Reshaping a minibinder against an MPN domain protein

The surface covered by this 94-residue minibinder combined a helical face, where hydrophobic side chains lay near exposed arginines, with a neighboring loop that offered nonpolar groups and bare backbone. It belonged to an MPN domain-containing protein from Pseudomonadota, and the sequence used may be just one domain. Nothing was measured: all structures and outcomes here were computed predictions.

Target sequence: MAGQDVFSAEVLGAIYRHAAETYPEECCGFVFADARVHRGENIQNQLNERSPEVYRRSAANGYTFAVADTLLLNRSLRGDNPVRVIYHSHPDVGAYFSREDEDKALFMGQPIHPVTYLVVDVRAGEAMGAKLFEWNGEGFVCSREFPGNP

Starting binder: MSLEEEIDEAIEKGDFEKAEKLLERMEELFFSGSATSKEEKKKKAEELLEKLEKAAEKLLKEMEKRSSEAAEELEKKLLEYFDRVMAFLNPADR

In silico complex, binder last:
């Protein structure tokens, strides 16, 4: 019951627009329990420029939320309208949960946030669909698939 | 003066290297203390998180005025500490 309603056509449409507009770079954002979509700022390019030996990926194949977005996310998880979904997009590589995605979702093998992860497959500026990944106690597994815009 | 107040003051003065060291010490003191109940540890972790959030807000304000390599390193450390505390607070059975 909790949070299953967030994937309306309106919510998916907002997420898909964000992914398409950000192509060919990765977008990131989240969805609150009340179904509001928040577009995050991906600071991966800034981090890559500052510390390329530490942050070897650019926004073309990685994402990192700005600190202001992280504050919003973490505070929500202690309030009445928690984030339920973190989303990001994969330009031209498909909707899968990569090792990099797992590393971002975990701190020393433990999930950082009690959320699900939606990965959007975007190609040539068009969202082709998305997959939802959930922690099952041992790893992230695909629990749902969504079509692109009908 | 508490570590939190010293961190806030260091950030306000632009002494981001000092703030980073004090922040590291504050986090170390939390994770080295192990003689408390589960409920008490959770409450203290939530308090630590609030302190980290206040430091991050102050840092963001100061970075609007001035940017430096030291400020960026403090930002990176805060993001790492957020992840650690959030993972600690996120049991499968919240």
């Amino acid at each position: 019951m909790a949070g299953q309603d967030v994937f309306s056509a309106e919510v998916l449409g907002a997420i898909y627009r964000h992914a398409a507009e950000t192509y060919p770079e990765e977008c990131c954002g989240f969805v609150f329990a009340d179904a509001r979509v928040h577009r995050g700022e991906n600071i991966q390019n800034q981090l890559n420029e500052r510390s390329p030996e530490v942050y070897r990926r650019s926004a073309a194949n990685g994402y990192t939320f700005a600190v202001a977005d992280t504050l919003l996310l973490n505070r929500s998880l202690r309030g009445d309208n928690p984030v339920r979904v973190i989303y990001h997009s994969h330009p031209d590589v498909g909707a899968y949960f990569s090792r990099e995605d797992e590393d971002k979702a975990l701190f020393m093998g433990q999930p950082i946030h009690p959320v699900t992860y939606l990965v959007v497959d975007v190609r040539a500026g068009e969202a082709m669909g998305a997959k939802l990944f959930e922690w099952n106690g041992e790893g992230f597994v695909c629990s749902r698939e969504f079509p692109g815009n009908p | 003066m508490s570590l939190e107040e010293e961190i806030d003051e260091a950030i306000e003065k632009g002494d981001f290297e000092k703030a980073e060291k004090l922040l590291e010490r504050m986090e170390e003191l939390f994770f080295s203390g192990s003689a408390t109940s589960k409920e008490e540890k959770k409450k203290k972790a939530e308090e630590l998180l609030e302190k980290l959030e206040k430091a991050a807000e102050k840092l963001l304000k100061e970075m609007e005025k001035r940017s430096s390599e030291a400020a960026e390193e403090l930002e990176k450390k805060l993001l790492e500490y957020f992840d650690r505390v959030m993972a600690f607070l996120n049991p499968a059975d919240r």

The binder met the target through its third and fourth helices. Each mutant was built on the current lead, initially the starting design, and compared with it. Residues below belong to the binder unless labelled as the target's.

The first mutant, E69D, shortened a helix 4 glutamate that had no lasting contact with the target. It was predicted to be neutral for binding and was not kept. The aspartate only grazed target R50, while M86 lost touch with target L77. Keeping the same charge at the rim probably altered little.

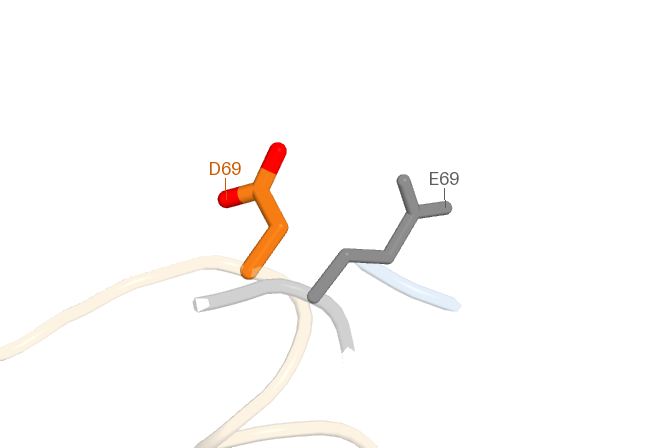
E69D, with the old side chain gray and the new one orange; target residues, blue in the close-ups, are too distant to appear here. In every panel, a dashed line is a polar contact in that particular model; the text follows the consensus of the predictions, so the two can differ.

D83L put a hydrophobic side chain in place of a helix 4 aspartate that rested on target I112. The computed binding call was a large loss. Leucine still met target I112, and E57 and A92 gained contacts, but A56 and A87 lost their packing and N90 lost its hydrogen bond to the backbone of target P111. Leucine may have disturbed how the helix sat against the loop.

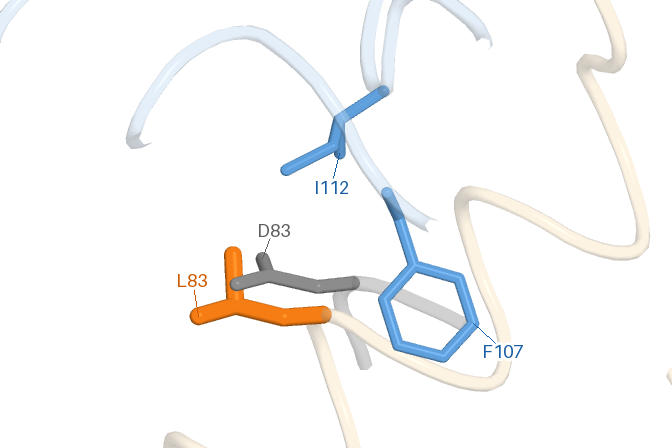
D83L beside target F107 and I112.

E53D+E72I+D83R changed three acidic residues. E53, on helix 3, had touched target L71 and formed salt bridges with target R75 and R78; on helix 4, E72 had paired with target R50 and D83 had touched target I112. Predicted binding became much weaker. R83 hydrogen-bonded to the backbone of target D103, K104 and L106, but D53 lost the bridge to target R75 and I72 could only lean on target R50. The lost charge pairs may have mattered in this combination, though no replacement could be blamed alone.

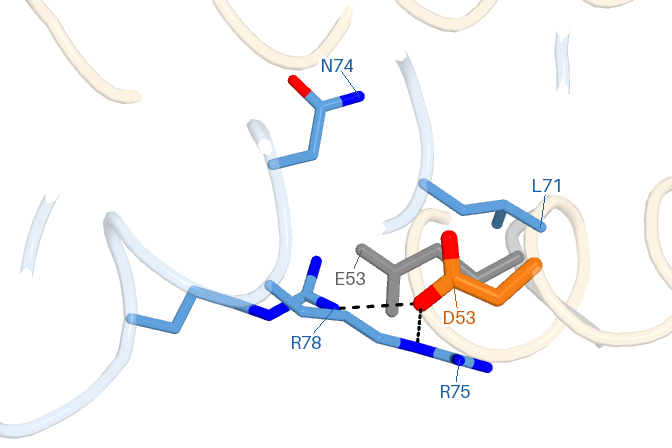
E53D near target L71, N74, R75 and R78.

E75N replaced a helix 4 glutamate lying against target V67 with a shorter, uncharged amide. It was modelled as unfavorable for binding. Asparagine scarcely reached the valine, suggesting that the longer carbon stem of glutamate supplied useful packing, although its charge may also have helped.

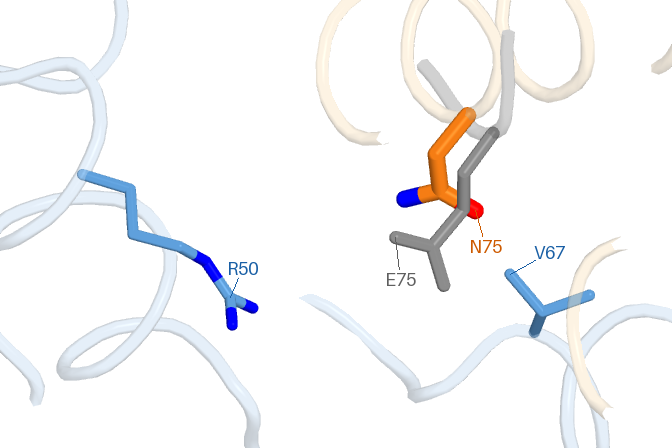
E75N with target R50 and V67.

E69D+D83R+R84P altered the rim glutamate, the aspartate on target I112 and a helix 4 arginine that lay against target F107. The predicted call was a gain in binding, and this mutant became the current lead. D69 now formed a salt bridge and a backbone hydrogen bond with target R50. R83 kept the contact with target I112 and bonded to the backbone of target D103, K104 and L106, while P84 stayed against target F107.

Arginine can donate hydrogen bonds to several backbone carbonyls at once, which aspartate and leucine side chains cannot, so it plausibly suited this site. Yet the same bonds had appeared in a losing mutant, and E69D alone had changed little, so the credit belonged to the combination.

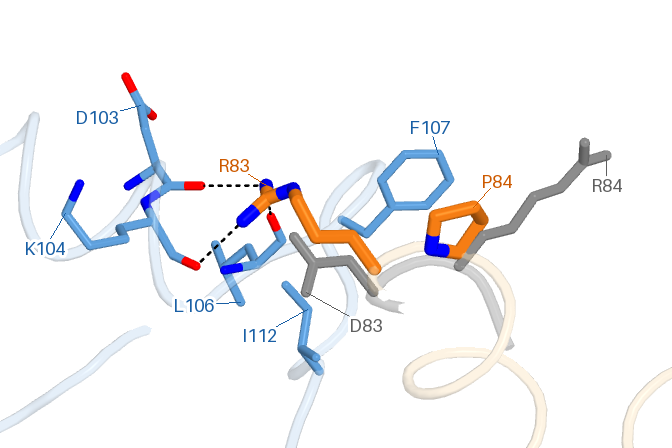
D83R+R84P with target D103, K104, L106, F107 and I112.

E73Y+L79F+M86Q ran along helix 4, where E73 had touched target R50, L79 target V67 and T70, and M86 target N74 and H113. The expected effect was much weaker binding. Y73 made no stable contact, F79 extended to target T64, and Q86 added a hydrogen bond to target N74 and contact with target I112. Extra bulk at 79 or a partly buried polar group at 86 might have cost more than the new contacts returned.

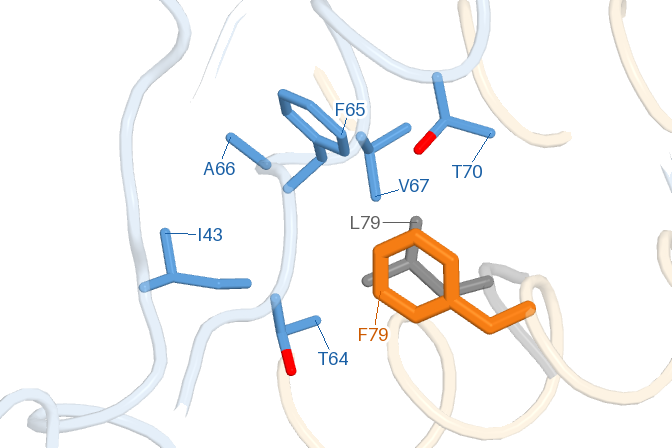
L79F among target I43, T64, F65, V67 and T70.

L49V+E72D+E75R changed the helix 3 leucine against target R78, the glutamate paired with target R50 and the glutamate on target V67. It was predicted to be strongly unfavorable for binding. The binder could not be placed reliably, so there were no contacts to interpret. Reversing a charge near target R50 was one possible cause.

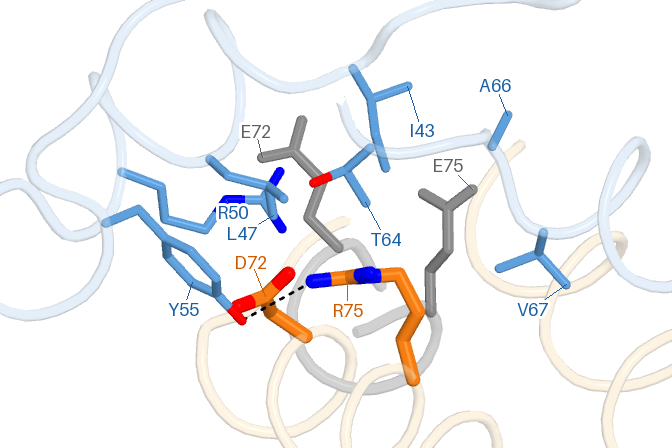
E75R+E72D with nearby target residues including L47, R50, Y55 and V67.

P91K replaced a loop proline just beyond helix 4 that only brushed target P114. The computed binding call was no change, and the current lead stood. K91 lay against target Q110, and contact with target H113 passed from M86 to N90, apparently an even trade at the edge of the site.

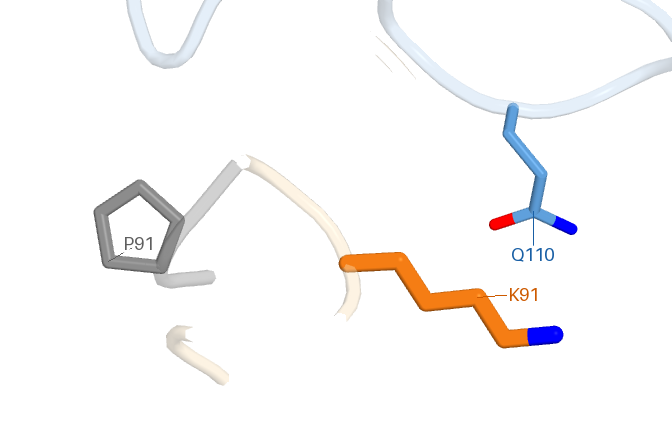
P91K beside target Q110, with the old binder laid onto the new pose.

E53Y+K76R+F82Y altered both contact helices. E53 had bridged to target R75 and R78, K76 had touched target L47 and Y55 and hydrogen-bonded to target S51, and F82 had rested on target T70. Modelled binding became far weaker. Y53 bonded to the backbone of target N74 but gave up the salt bridges, R76 retained only target Y55, and Y82 gained no partner. Removing an acid from beside the arginines was a plausible part of the cost.

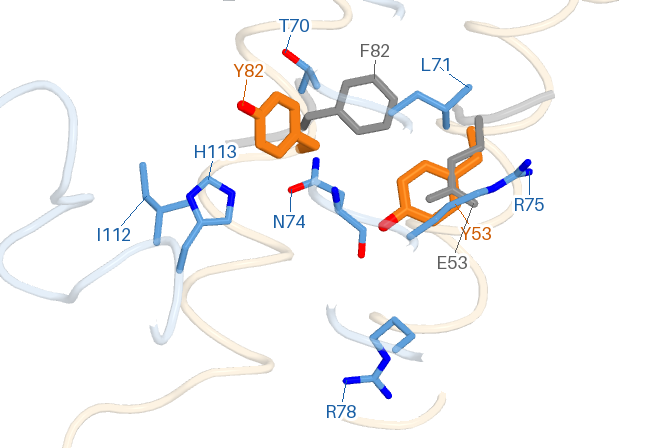
E53Y+F82Y with target T70, L71, N74, R75, R78, I112 and H113.

L49A+E53D+F82W shortened the leucine on target R78 and the glutamate paired with target R75 and R78, while enlarging the ring on target T70. The set was predicted to be favorable for binding and became the current lead. A49 hardly reached target R78, D53 preserved the salt bridges, and W82 spread across target V67, T70, L71 and N74. The broad indole probably covered this largely nonpolar patch better, perhaps helped by smaller neighbors, although its contribution was not isolated. E75 and E80 lost hydrogen bonds despite the gain.

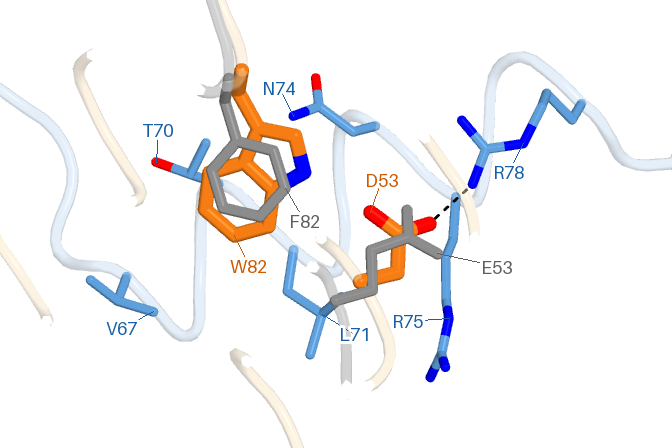
E53D+F82W with target V67, T70, L71, N74, R75 and R78.

E27V replaced a helix 2 glutamate that had no persistent contact with the target. The predicted effect was stronger binding, and V27 joined the current lead. Valine also stayed clear of the target, though N90 gained packing against target I112 and H113. Any effect was presumably indirect; the contacts did not reveal how it arose.

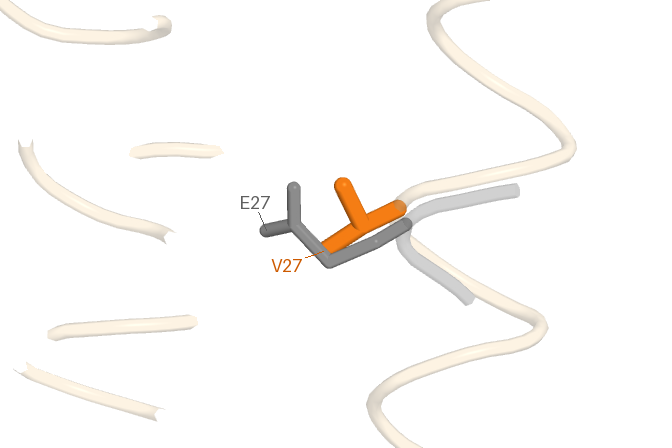
E27V, with no target residue near enough to be drawn.

E50I+K76E+L79M changed a helix 3 glutamate paired with target R75 and R78, the lysine on target Y55, and the leucine on target V67 and T70. The modelled binding call was a large loss. I50 lost contact and M79 kept only target V67, while E76 moved to target L47 and formed a salt bridge with target R50. That bridge, with added loop contacts from M86 and A87, seemingly could not repay what was removed.

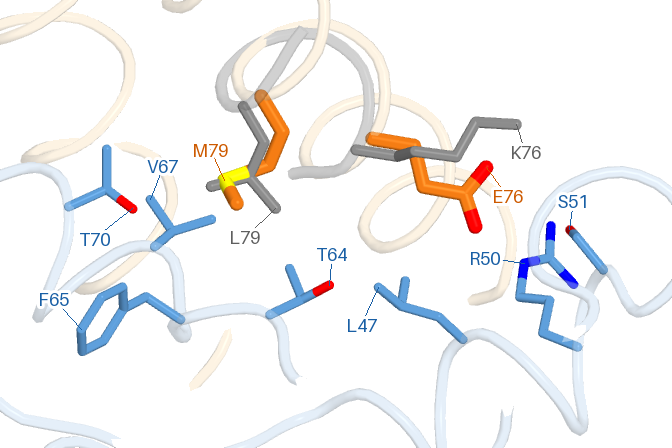
L79M+K76E with target residues including L47, R50, V67 and T70.

E50D shortened that same partner of target R75 and R78 while preserving its charge. It was computed to be neutral for binding and was not adopted. D50 bridged only to target R78, and N90 lost its packing on target H113. Charge may have mattered more than reach at position 50.

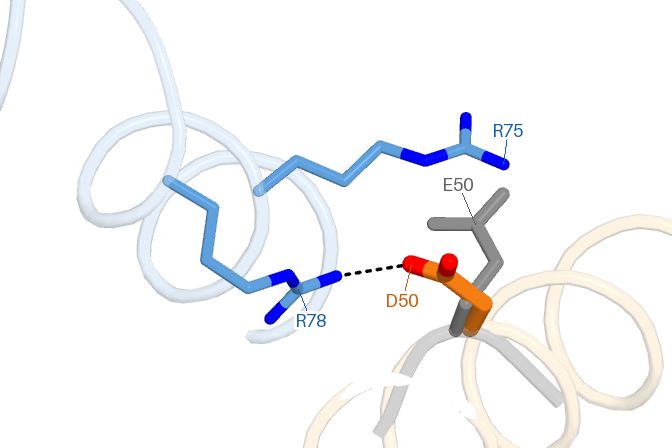
E50D with target R75 and R78.

K54A+E72Y+A87K replaced a helix 3 lysine that grazed target R75, the glutamate paired with target R50, and a helix 4 alanine on target I112. The predicted call was no change in binding, so the current lead remained. A54 had no lasting contact, Y72 lay on target R50 without a salt bridge, and K87 reached target F107, Q110 and I112. Wider loop contact may have offset the losses, which included the bridge from E50 to target R78.

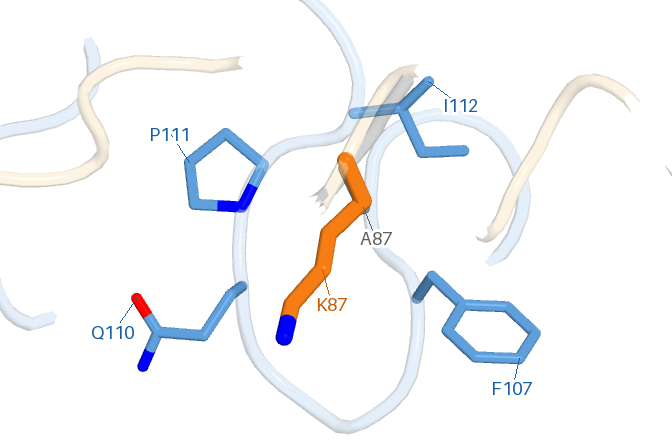
A87K beside target F107, Q110, P111 and I112.

K54M+A56V+A87G changed two helix 3 residues that lightly touched target R75 and V67, respectively, along with the alanine on target I112. Binding was expected to become much weaker. M54 remained marginal, V56 pressed on target V67 and L71, and G87 scarcely met the loop. L60 lost target V67, W82 lost target N74, and N90 switched a backbone partner from target H113 to I112. Valine may have crowded its neighbors, while glycine may have loosened the helix as well as its packing.

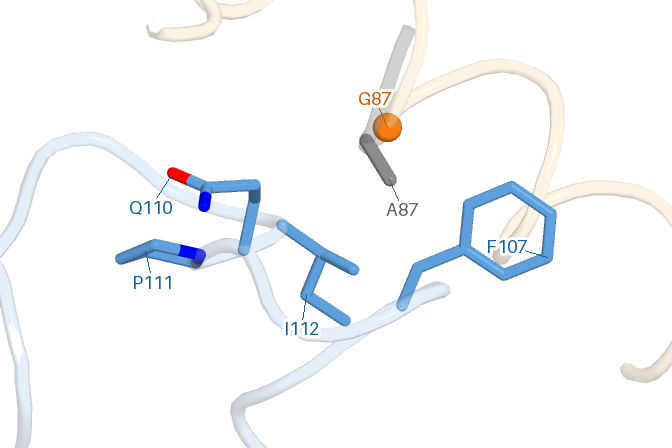
A87G beside target F107, Q110, P111 and I112.

A49D+A56D+P84N put acids in place of alanines that skimmed target R78 and V67, and replaced the proline on target F107. It was modelled as highly unfavorable for binding. The binder took a different pose, with D49 bridging to target R78, D56 hydrogen-bonding to target N74, and N84 out of steady contact. A charge at 56, facing the hydrophobic patch, could have driven the shift.

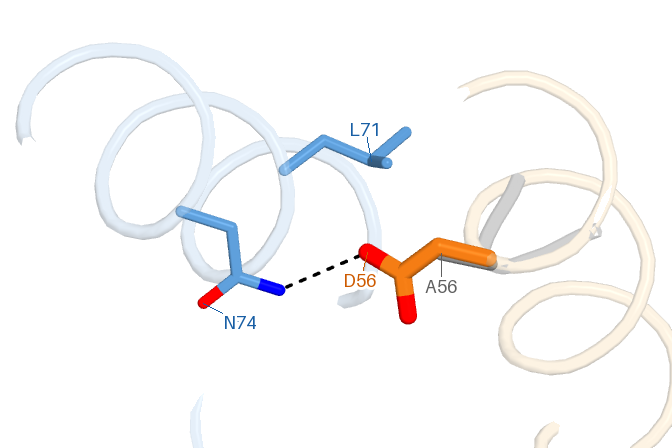
A56D near target L71 and N74, with the old binder laid onto the new pose.

E75D+A87L+N90Q altered the glutamate on target V67, the alanine on target I112, and the helix 4 asparagine bonded to the backbone of target P111 and H113. The computed binding call was a large loss. No dependable pose emerged, leaving the cause uncertain. Hydrogen bonds demand precise geometry, so the extra length of glutamine was one candidate, and reduced reach at 75 another.

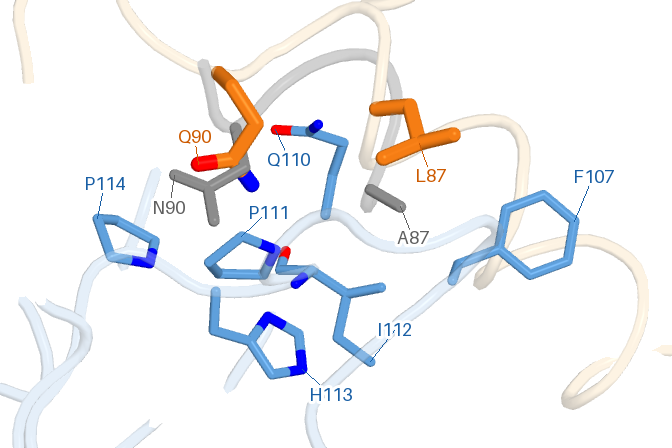
N90Q+A87L with target F107 and Q110 through P114.

The best design carried E27V+L49A+E53D+E69D+F82W+D83R+R84P. It was predicted to bind far better than the starting design, with a confidently modelled interface.

Final binder: MSLEEEIDEAIEKGDFEKAEKLLERMVELFFSGSATSKEEKKKKAEELAEKLDKAAEKLLKEMEKRSSDAAEELEKKLLEYWRPVMAFLNPADR

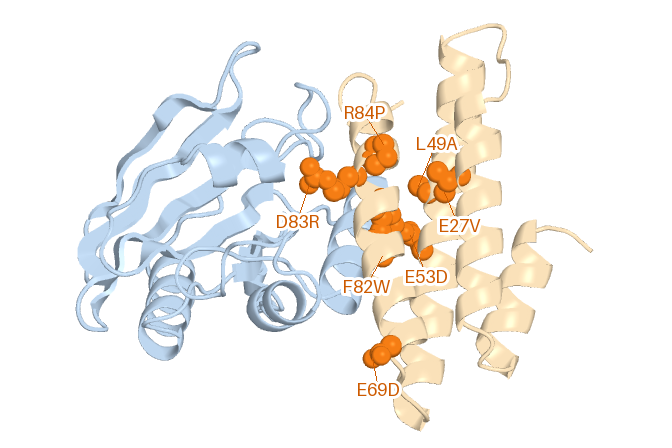
The final complex, with the target pale blue, the binder pale orange and side chains that differ from the start shown as orange spheres.

Overall, the predictions favored a hydrophobic center flanked by acids. L60, L79 and a broad aromatic at 82 covered the target helix from V67 to N74, with glutamate preferred at 75 beside target V67. Acids at 50, 53 and 57 faced target R75 and R78, whereas the bridge from E72 to target R50 appeared more negotiable. Along the target loop, the favored arrangement had arginine at 83 and asparagine at 90 bonding to backbone, proline at 84 against target F107, and alanine at 87 on target I112, with lysine tolerated there in one combination. Valine at 27 was favored from outside the interface.

The predictions disfavored leucine at 83 and asparagine at 75. Less certainly, because these replacements came in groups, they argued against removing the acids at 50 or 53, exchanging L79, adding bulk or charge at 56, placing glycine at 87 and lengthening N90.